The target is a bacterial restriction endonuclease subunit S, or possibly one domain of it.

Target sequence: MLRAGKAIRRSEISPSRTSVYHFPAFGGNGIRGFVKESSNPGKTVLIGRQGALCGNVNWASEEFYATEHAIVATPSDEVNVRWAFHMLKKMDLHQFATKSAQPGLSVNRLNSVPIPIPPLEEQQRIVNILDKFDALVNDLTSGLPAEIEARRKQYEYYRDQLLTFKELSA

Starting minibinder sequence: MSYWFILLIAMLEILRDLFEEARKEGRPISEKTYEDFEEAQRLVKDFMEDPPDFGKWRWFYADGRPPSR

Here is the predicted structure of the unmutated complex.
């Protein structure tokens, strides 16, 4: 299920995290600041719905607040939430945004995007290896010069190809 | 034998290259990172020995509708 968040006044958002403004607030392009109260539990997939970077896919590991420019993805019990994250992330959802000066991505448009759903056990097996691979790439490339960027791009290309499951002919 | 496994092996080889470059340059690598790499290799081996059955995969829209043919 996909559901947009709720508007919040700018005065209620702190640009930095404090003990009072503890929960990340997600907007159209990831974390926009921090707020006093959460709207959702952690371990949740978020999609930016407004702006030049709409269609971006983020992971909220901790409790957070979803603003009106963030779409919260809550998969059914047949779908592992990390599986949903990986599939949505690779799909480049910006391609489904409106073509205007202020691009937007609606819940109704996203509902027309097909997603492969293997048996839950297979989802978990693939998620385990993808999460491990991503962690390793991030660990081994953190803070490195531009020559490592090419290896990161090559990894991302193969990962995107690995997750492309259309038209199996055999 | 399938293209999917070729991609998986290619991703593992990129990780191996990154690991060796870090070692060659003397960059510190945590024990966690070493353990994660060993686990990644085991997970790939497990996939090769017990491959996913792609024929059992279903396709759904994000609202839960089944795919059309």

All structures and outcomes here are computed predictions, not measurements, and real binding may differ.

## Trial 1

The change L12->I falls in the binder's first helix, where L12 rests against the target's F133. The design ranks about the same, so the starting sequence remains the baseline, the best design so far. I12 still meets F133, which suggests that either of these equally sized hydrophobic side chains can serve.

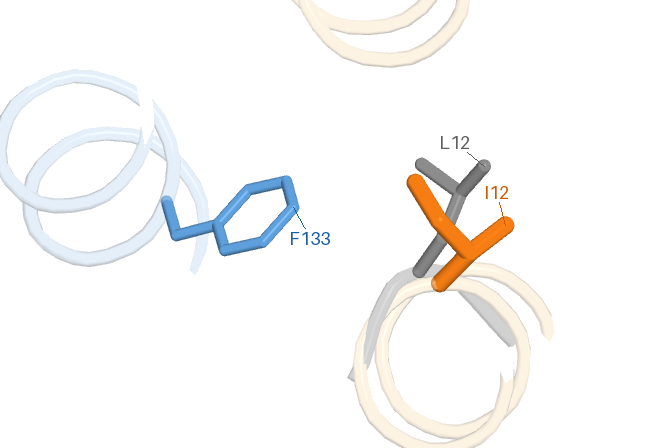
L12->I is shown beside the target's F133, with the old side chain in gray, the new one in orange and target residues in blue. Dashes in these pictures mark polar contacts in a single prediction; the text follows the consensus of the predictions, so the two can differ.

## Trial 2

F60->I alters the binder's strand, where F60 forms a backbone hydrogen bond with the target's I115 and lays its ring against I117. This design ranks higher and becomes the baseline. I60 keeps both interactions, so the contacts alone do not explain the gain. One possibility is that isoleucine, branched at its beta carbon, favors the extended backbone needed to pair with the target's strand.

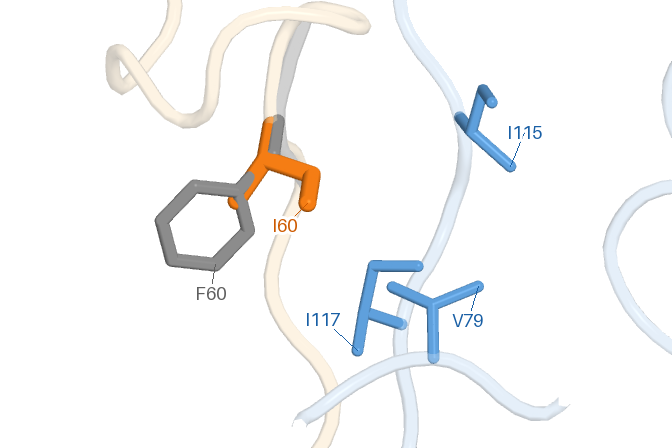
F60->I is shown with the target's V79, I115 and I117.

## Trial 3

L8->F + I14->A + F37->M spans both binder helices. In the first, L8 contacts the target's F133 and L162, and I14 contacts Q154, Y155 and Y158. In the second, F37 leans on the target's L136.

The result ranks lower and is discarded. F8 keeps L162 but trades F133 for I129, A14 only grazes Y155, and M37 still reaches L136. The binder's W4 also loses its hydrogen bond to the target's L162 backbone. Stripping position 14 of its hydrophobic bulk is a plausible cost, although no change is tested alone.

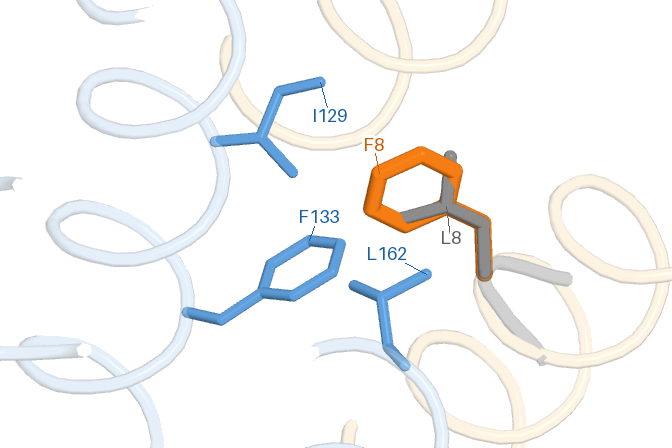
L8->F is shown with the target's I129, F133 and L162.

## Trial 4

Next comes L7->F + D36->N + R58->M. L7, in the first helix, lies against the target's Y158, Q161 and L162. D36, in the second, touches the target's L136, sits near the like-charged D139 and forms a salt bridge with K132. R58, in the strand, has a salt bridge to the target's E78 and a backbone hydrogen bond to I117.

The design ranks far lower, and the baseline stands. Both salt bridges disappear, leaving N36 with a hydrogen bond to K132 and M58 with only its backbone bond. F7 keeps its partners, but the binder's W4, M11 and I14 each lose an interaction. Lost charge pairing and a helix disturbed by the larger ring may both contribute.

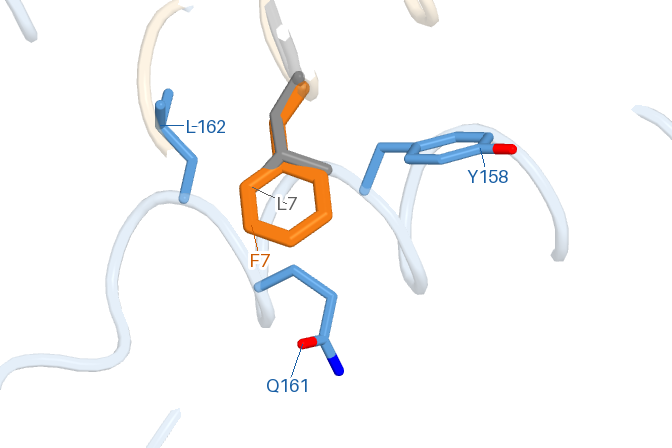
L7->F is shown with the target's Y158, Q161 and L162.

## Trial 5

R58->E reverses the charge of the strand residue that pairs with the target's E78. It ranks lower than the baseline and is not kept. The backbone bond to the target's I117 survives, but two acidic side chains cannot form a salt bridge, and losing that attraction is the likely cost.

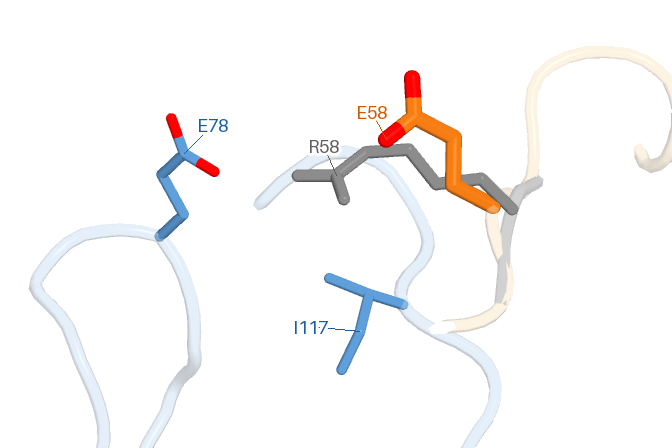
R58->E is shown with the target's E78 and I117.

## Trial 6

W57->F + R58->E + A62->L combines that reversal with changes in the loops flanking the binder's strand. W57 contacts the target's W83, P116, P118, I126, F165 and L168, while R58 pairs with E78. The small A62 only brushes the target's M1, L2, L110, N111 and V113.

Together they rank higher, and all three enter the baseline. F57 retains W83, P118 and F165, E58 keeps only its backbone bond, and L62 settles against the target's L2, L88 and I115. Since R58->E is unfavorable alone, the gain presumably depends on one or both loop changes. Leucine filling a hydrophobic site that alanine hardly reaches is an appealing explanation, but it is not isolated.

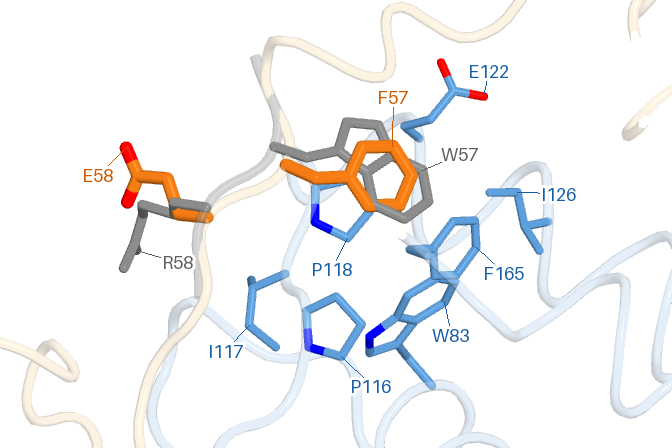
W57->F + R58->E is shown with the target's W83, P116, I117, P118, E122, I126 and F165.

## Trial 7

In L12->I + F37->A + P52->E, the helical residues L12 and F37 start out touching the target's F133 and L136, respectively. P52, in the loop after the second helix, rests on the target's E122.

This combination ranks much lower and is dropped. I12 now only skims F133, A37 still touches L136, and E52 brings a negative charge close to E122. The binder's D50 also loses a salt bridge with the target's R125. Because L12->I was neutral earlier, suspicion falls on the other changes: E52 may repel E122 and loosen a loop that proline stiffened, while A37 may leave the binder less well packed.

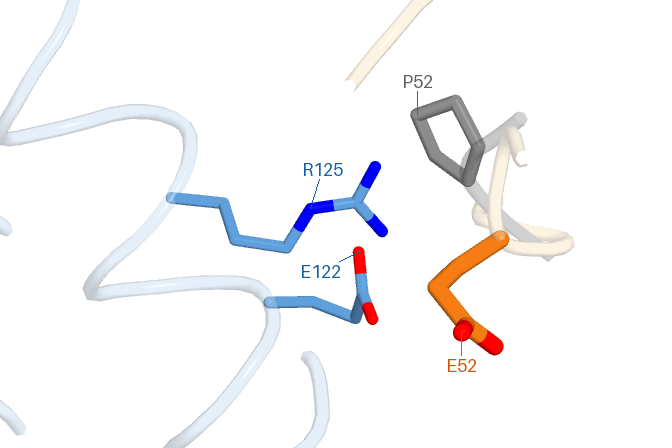
P52->E is shown with the target's E122 and R125.

## Trial 8

W4->L + A40->M + I60->M changes each helix and the strand. W4 contacts the target's I126 and L162 and hydrogen-bonds to the L162 backbone. A40 faces the target's F133, and I60 pairs with I115 while touching I117.

The design ranks lower, leaving the baseline in place. L4 has no ring nitrogen to donate the hydrogen bond, and it loses I126 as well. M60 keeps its partners but lacks beta branching. M40 spreads across the target's I129, K132, F133 and L136, while the binder's L8 and M11 lose contacts, perhaps through crowding. Any of these changes could be responsible.

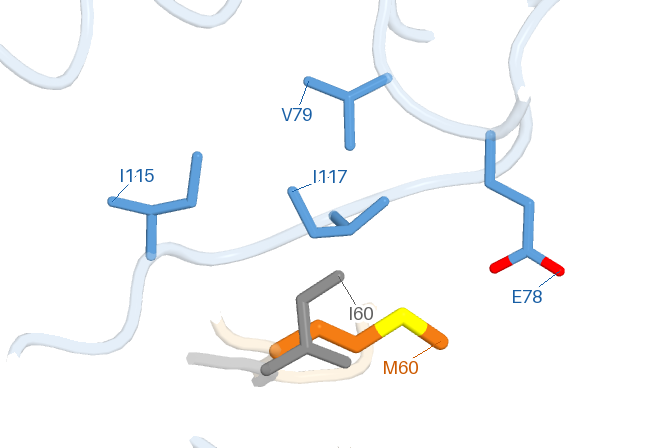
I60->M is shown with the target's E78, V79, I115 and I117.

## Trial 9

D50->N neutralizes a binder loop residue that holds the target's R125 through a salt bridge and a hydrogen bond from its own backbone. The ranking is essentially unchanged, and D50 stays. N50 preserves the hydrogen bond, and the binder's D46 takes over the salt bridge, which may explain the tolerance.

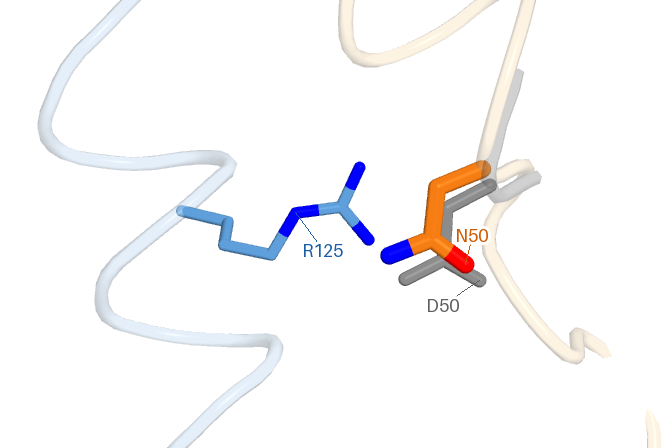
D50->N is shown with the target's R125.

## Trial 10

K56->R + Y61->L + L62->Y alters the loops on either side of the strand. K56 touches the target's P119, Y61 covers S112, V113 and P114, and L62 sits among L2, L88 and I115.

The variant ranks lower and is set aside. Its predicted pose shifts: R56 forms a salt bridge with the target's E167 and a backbone bond with L168, L61 meets Q161, and Y62 contacts Q161 and T164. This segment thus moves toward the target's C-terminal end. Tyrosine may be too large or polar for the site that L62 fills, though the accompanying changes and the shift prevent a firm conclusion.

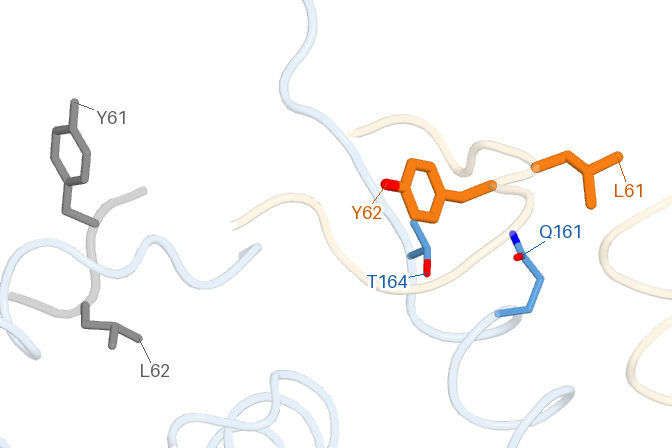
L62->Y + Y61->L is shown with the target's Q161 and T164, with the old binder laid onto the new pose.

## Trial 11

Y3->H + D17->N + E21->Q lies entirely in the first helix. Y3 makes only glancing contact with the target's Q161, whereas D17 and E21 both form salt bridges with R151.

The design ranks level with the baseline and is not adopted. H3 has no lasting partner, N17 just brushes R151, and Q21 just brushes the target's I148. Both salt bridges are lost at no evident cost, perhaps because water competes effectively for charges at the edge of an interface.

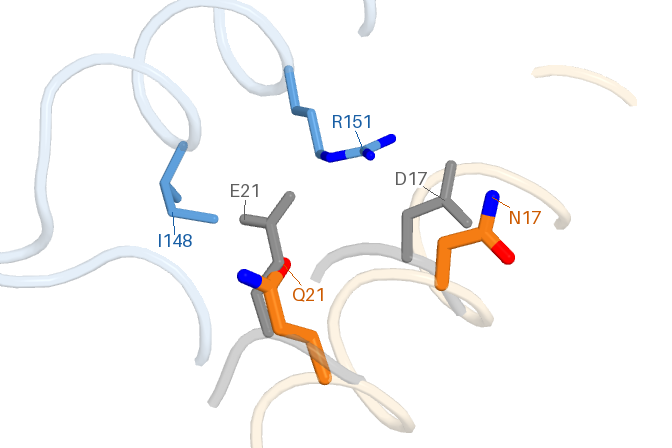
E21->Q + D17->N is shown with the target's I148 and R151.

## Trial 12

E21->N shortens and neutralizes one of the binder residues paired with the target's R151. The ranking holds steady, so the baseline keeps E21. N21 makes no persistent contact with the target, further suggesting that this salt bridge adds little to predicted binding.

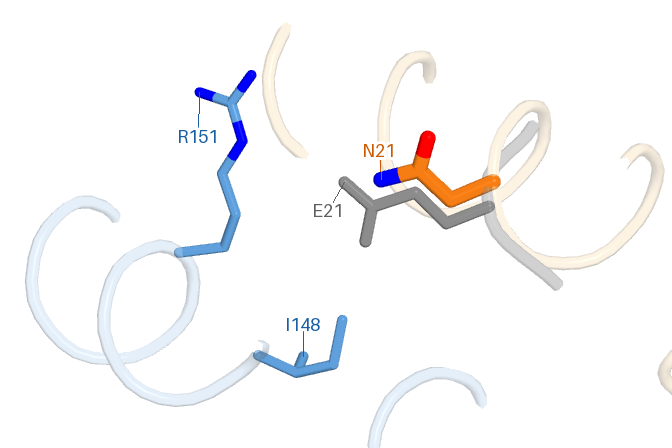
E21->N is shown with the target's I148 and R151.

## Trial 13

Y3->Q + M11->I + L43->M involves both helices. In the first, Y3 grazes the target's Q161, and M11 reaches F133, Y155, Y158, R159 and L162. In the second, L43 touches the target's I129.

The design ranks higher, and all three changes are carried forward. Q3 stays clear of the target, and I11 keeps only the aromatic partners F133, Y155 and Y158. M43 extends across the target's N128, I129 and K132, and the binder's E39 gains a salt bridge with K132. A compact, less flexible side chain may suit position 11 and a longer one position 43, but their contributions cannot be separated.

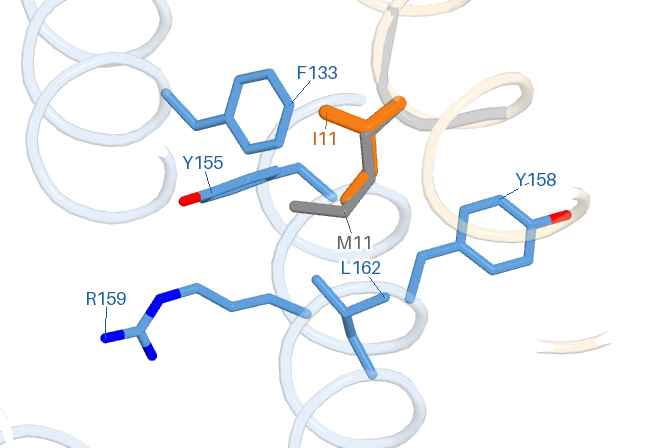
M11->I is shown with the target's F133, Y155, Y158, R159 and L162.

## Trial 14

The changes are E21->Y + K56->M + I60->E. The helical E21 pairs with the target's R151 and lies near the like-charged E147. K56, in a loop, touches the target's P119, and I60 holds the strand against I115 and I117.

This version ranks lower and is discarded. Y21 lies against the target's E147 and I148, while M56 only skims I117, P118 and P119. E60 keeps the strand contacts but places a negative charge near the target's E78. Position 21 has tolerated other substitutions, so an acid in the hydrophobic setting of position 60 seems the likeliest problem.

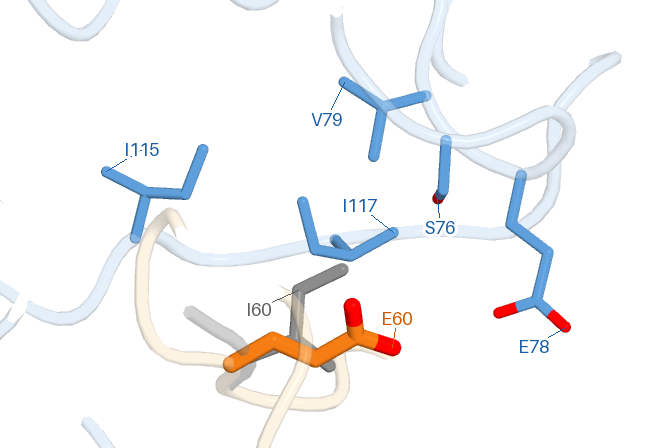
I60->E is shown with the target's S76, E78, V79, I115 and I117.

## Trial 15

K32->R + T33->I + E58->I changes the second helix and the strand. K32 has no regular target partner, T33 touches the target's L140 and hydrogen-bonds to D139, and E58 makes a backbone bond with I117.

The design ranks neither higher nor lower, and the baseline is retained. R32 remains unengaged. I33 stays against D139 and L140 without the hydrogen bond, and I58 adds side-chain contact with I117. These effects may each be small, or they may cancel.

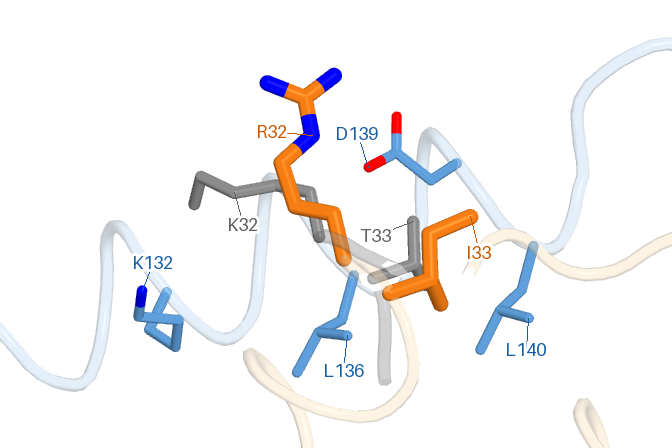
T33->I + K32->R is shown with the target's K132, L136, D139 and L140.

## Trial 16

Q3->W places a large ring near the start of the first helix, where Q3 makes no lasting target contact. The ranking is much the same, and Q3 stays. W3 reaches the target's F165, while the binder's F57 loses contact with the target's I117. A new contact at this peripheral position apparently brings no net benefit.

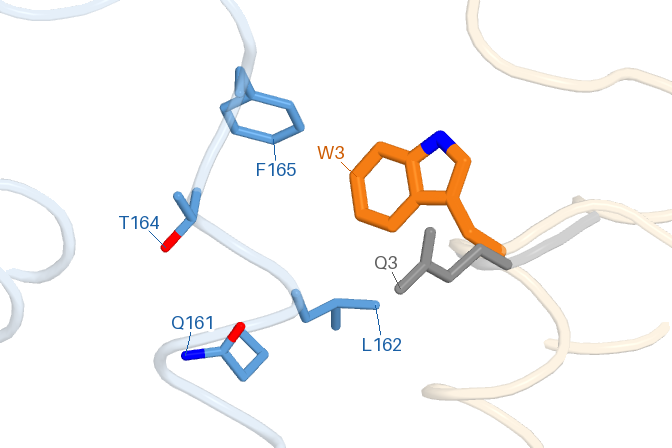
Q3->W is shown with the target's Q161, L162, T164 and F165.

## Trial 17

F19->M replaces a first-helix ring that touches the target's L136 and L140. The design ranks on a par with the baseline and is not kept. M19 retains L140 alone, and the binder's F37 also loses L136. A flexible hydrophobic side chain seems sufficient here, perhaps because the binder's L15 and L18 cover the same patch.

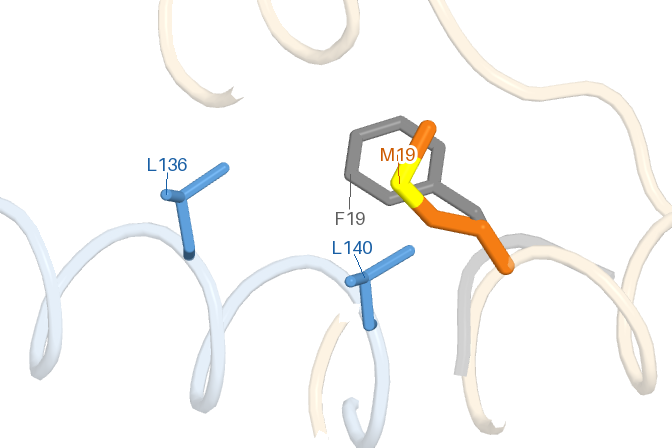
F19->M is shown with the target's L136 and L140.

## The final design

The best design overall comes from trial 13 and carries Y3->Q + M11->I + L43->M + W57->F + R58->E + F60->I + A62->L. It ranks far higher than the starting design, and its interface is predicted with confidence.

Final sequence: MSQWFILLIAILEILRDLFEEARKEGRPISEKTYEDFEEAQRMVKDFMEDPPDFGKFEWIYLDGRPPSR

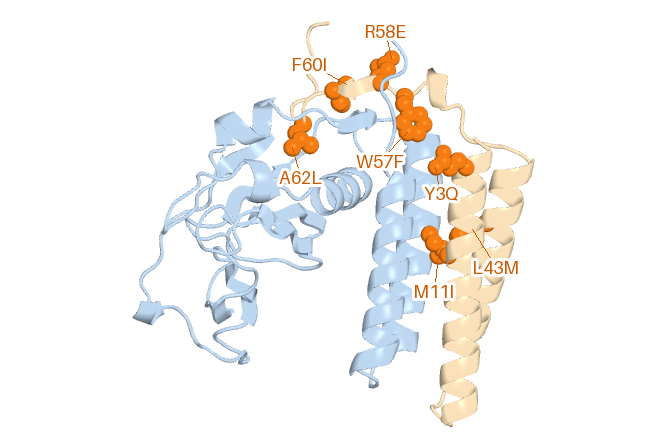
The final complex is shown with the target in pale blue, the binder in pale orange and the side chains that differ from the start as orange spheres.

## What the predictions favor

The predictions favor a hydrophobic helical face against the target's I126, I129, F133, L136, L140, Y155, Y158 and L162. The binder supplies it with W4, which also donates a hydrogen bond, aliphatic residues at 7, 8, 11, 14, 15 and 18, and F37, A40, M43 and F47 on the second helix. Designs that shrink 4, 14 or 37, or enlarge 7, 8 or 40, rank lower, though always with other changes present.

They also favor a binder strand paired with the target's I115 and I117. Isoleucine at binder position 60 is the only improvement shown in isolation. Around it, the preferred arrangement has an aromatic residue at 57 near the target's W83 and F165, Y61 against S112 through P114, and leucine at 62 against L2 and L88.

Charge matters unevenly. The binder's salt bridges to the target's R151 appear dispensable, D50 can be neutralized with another acid nearby, and binder positions 3, 12, 19 and 21 tolerate substitution. Acids near the target's E78 and E122, at binder positions 60 and 52, are best avoided. Even E58, present in the best design, ranks lower than arginine when introduced alone, a reminder that a successful combination can carry an unfavorable change.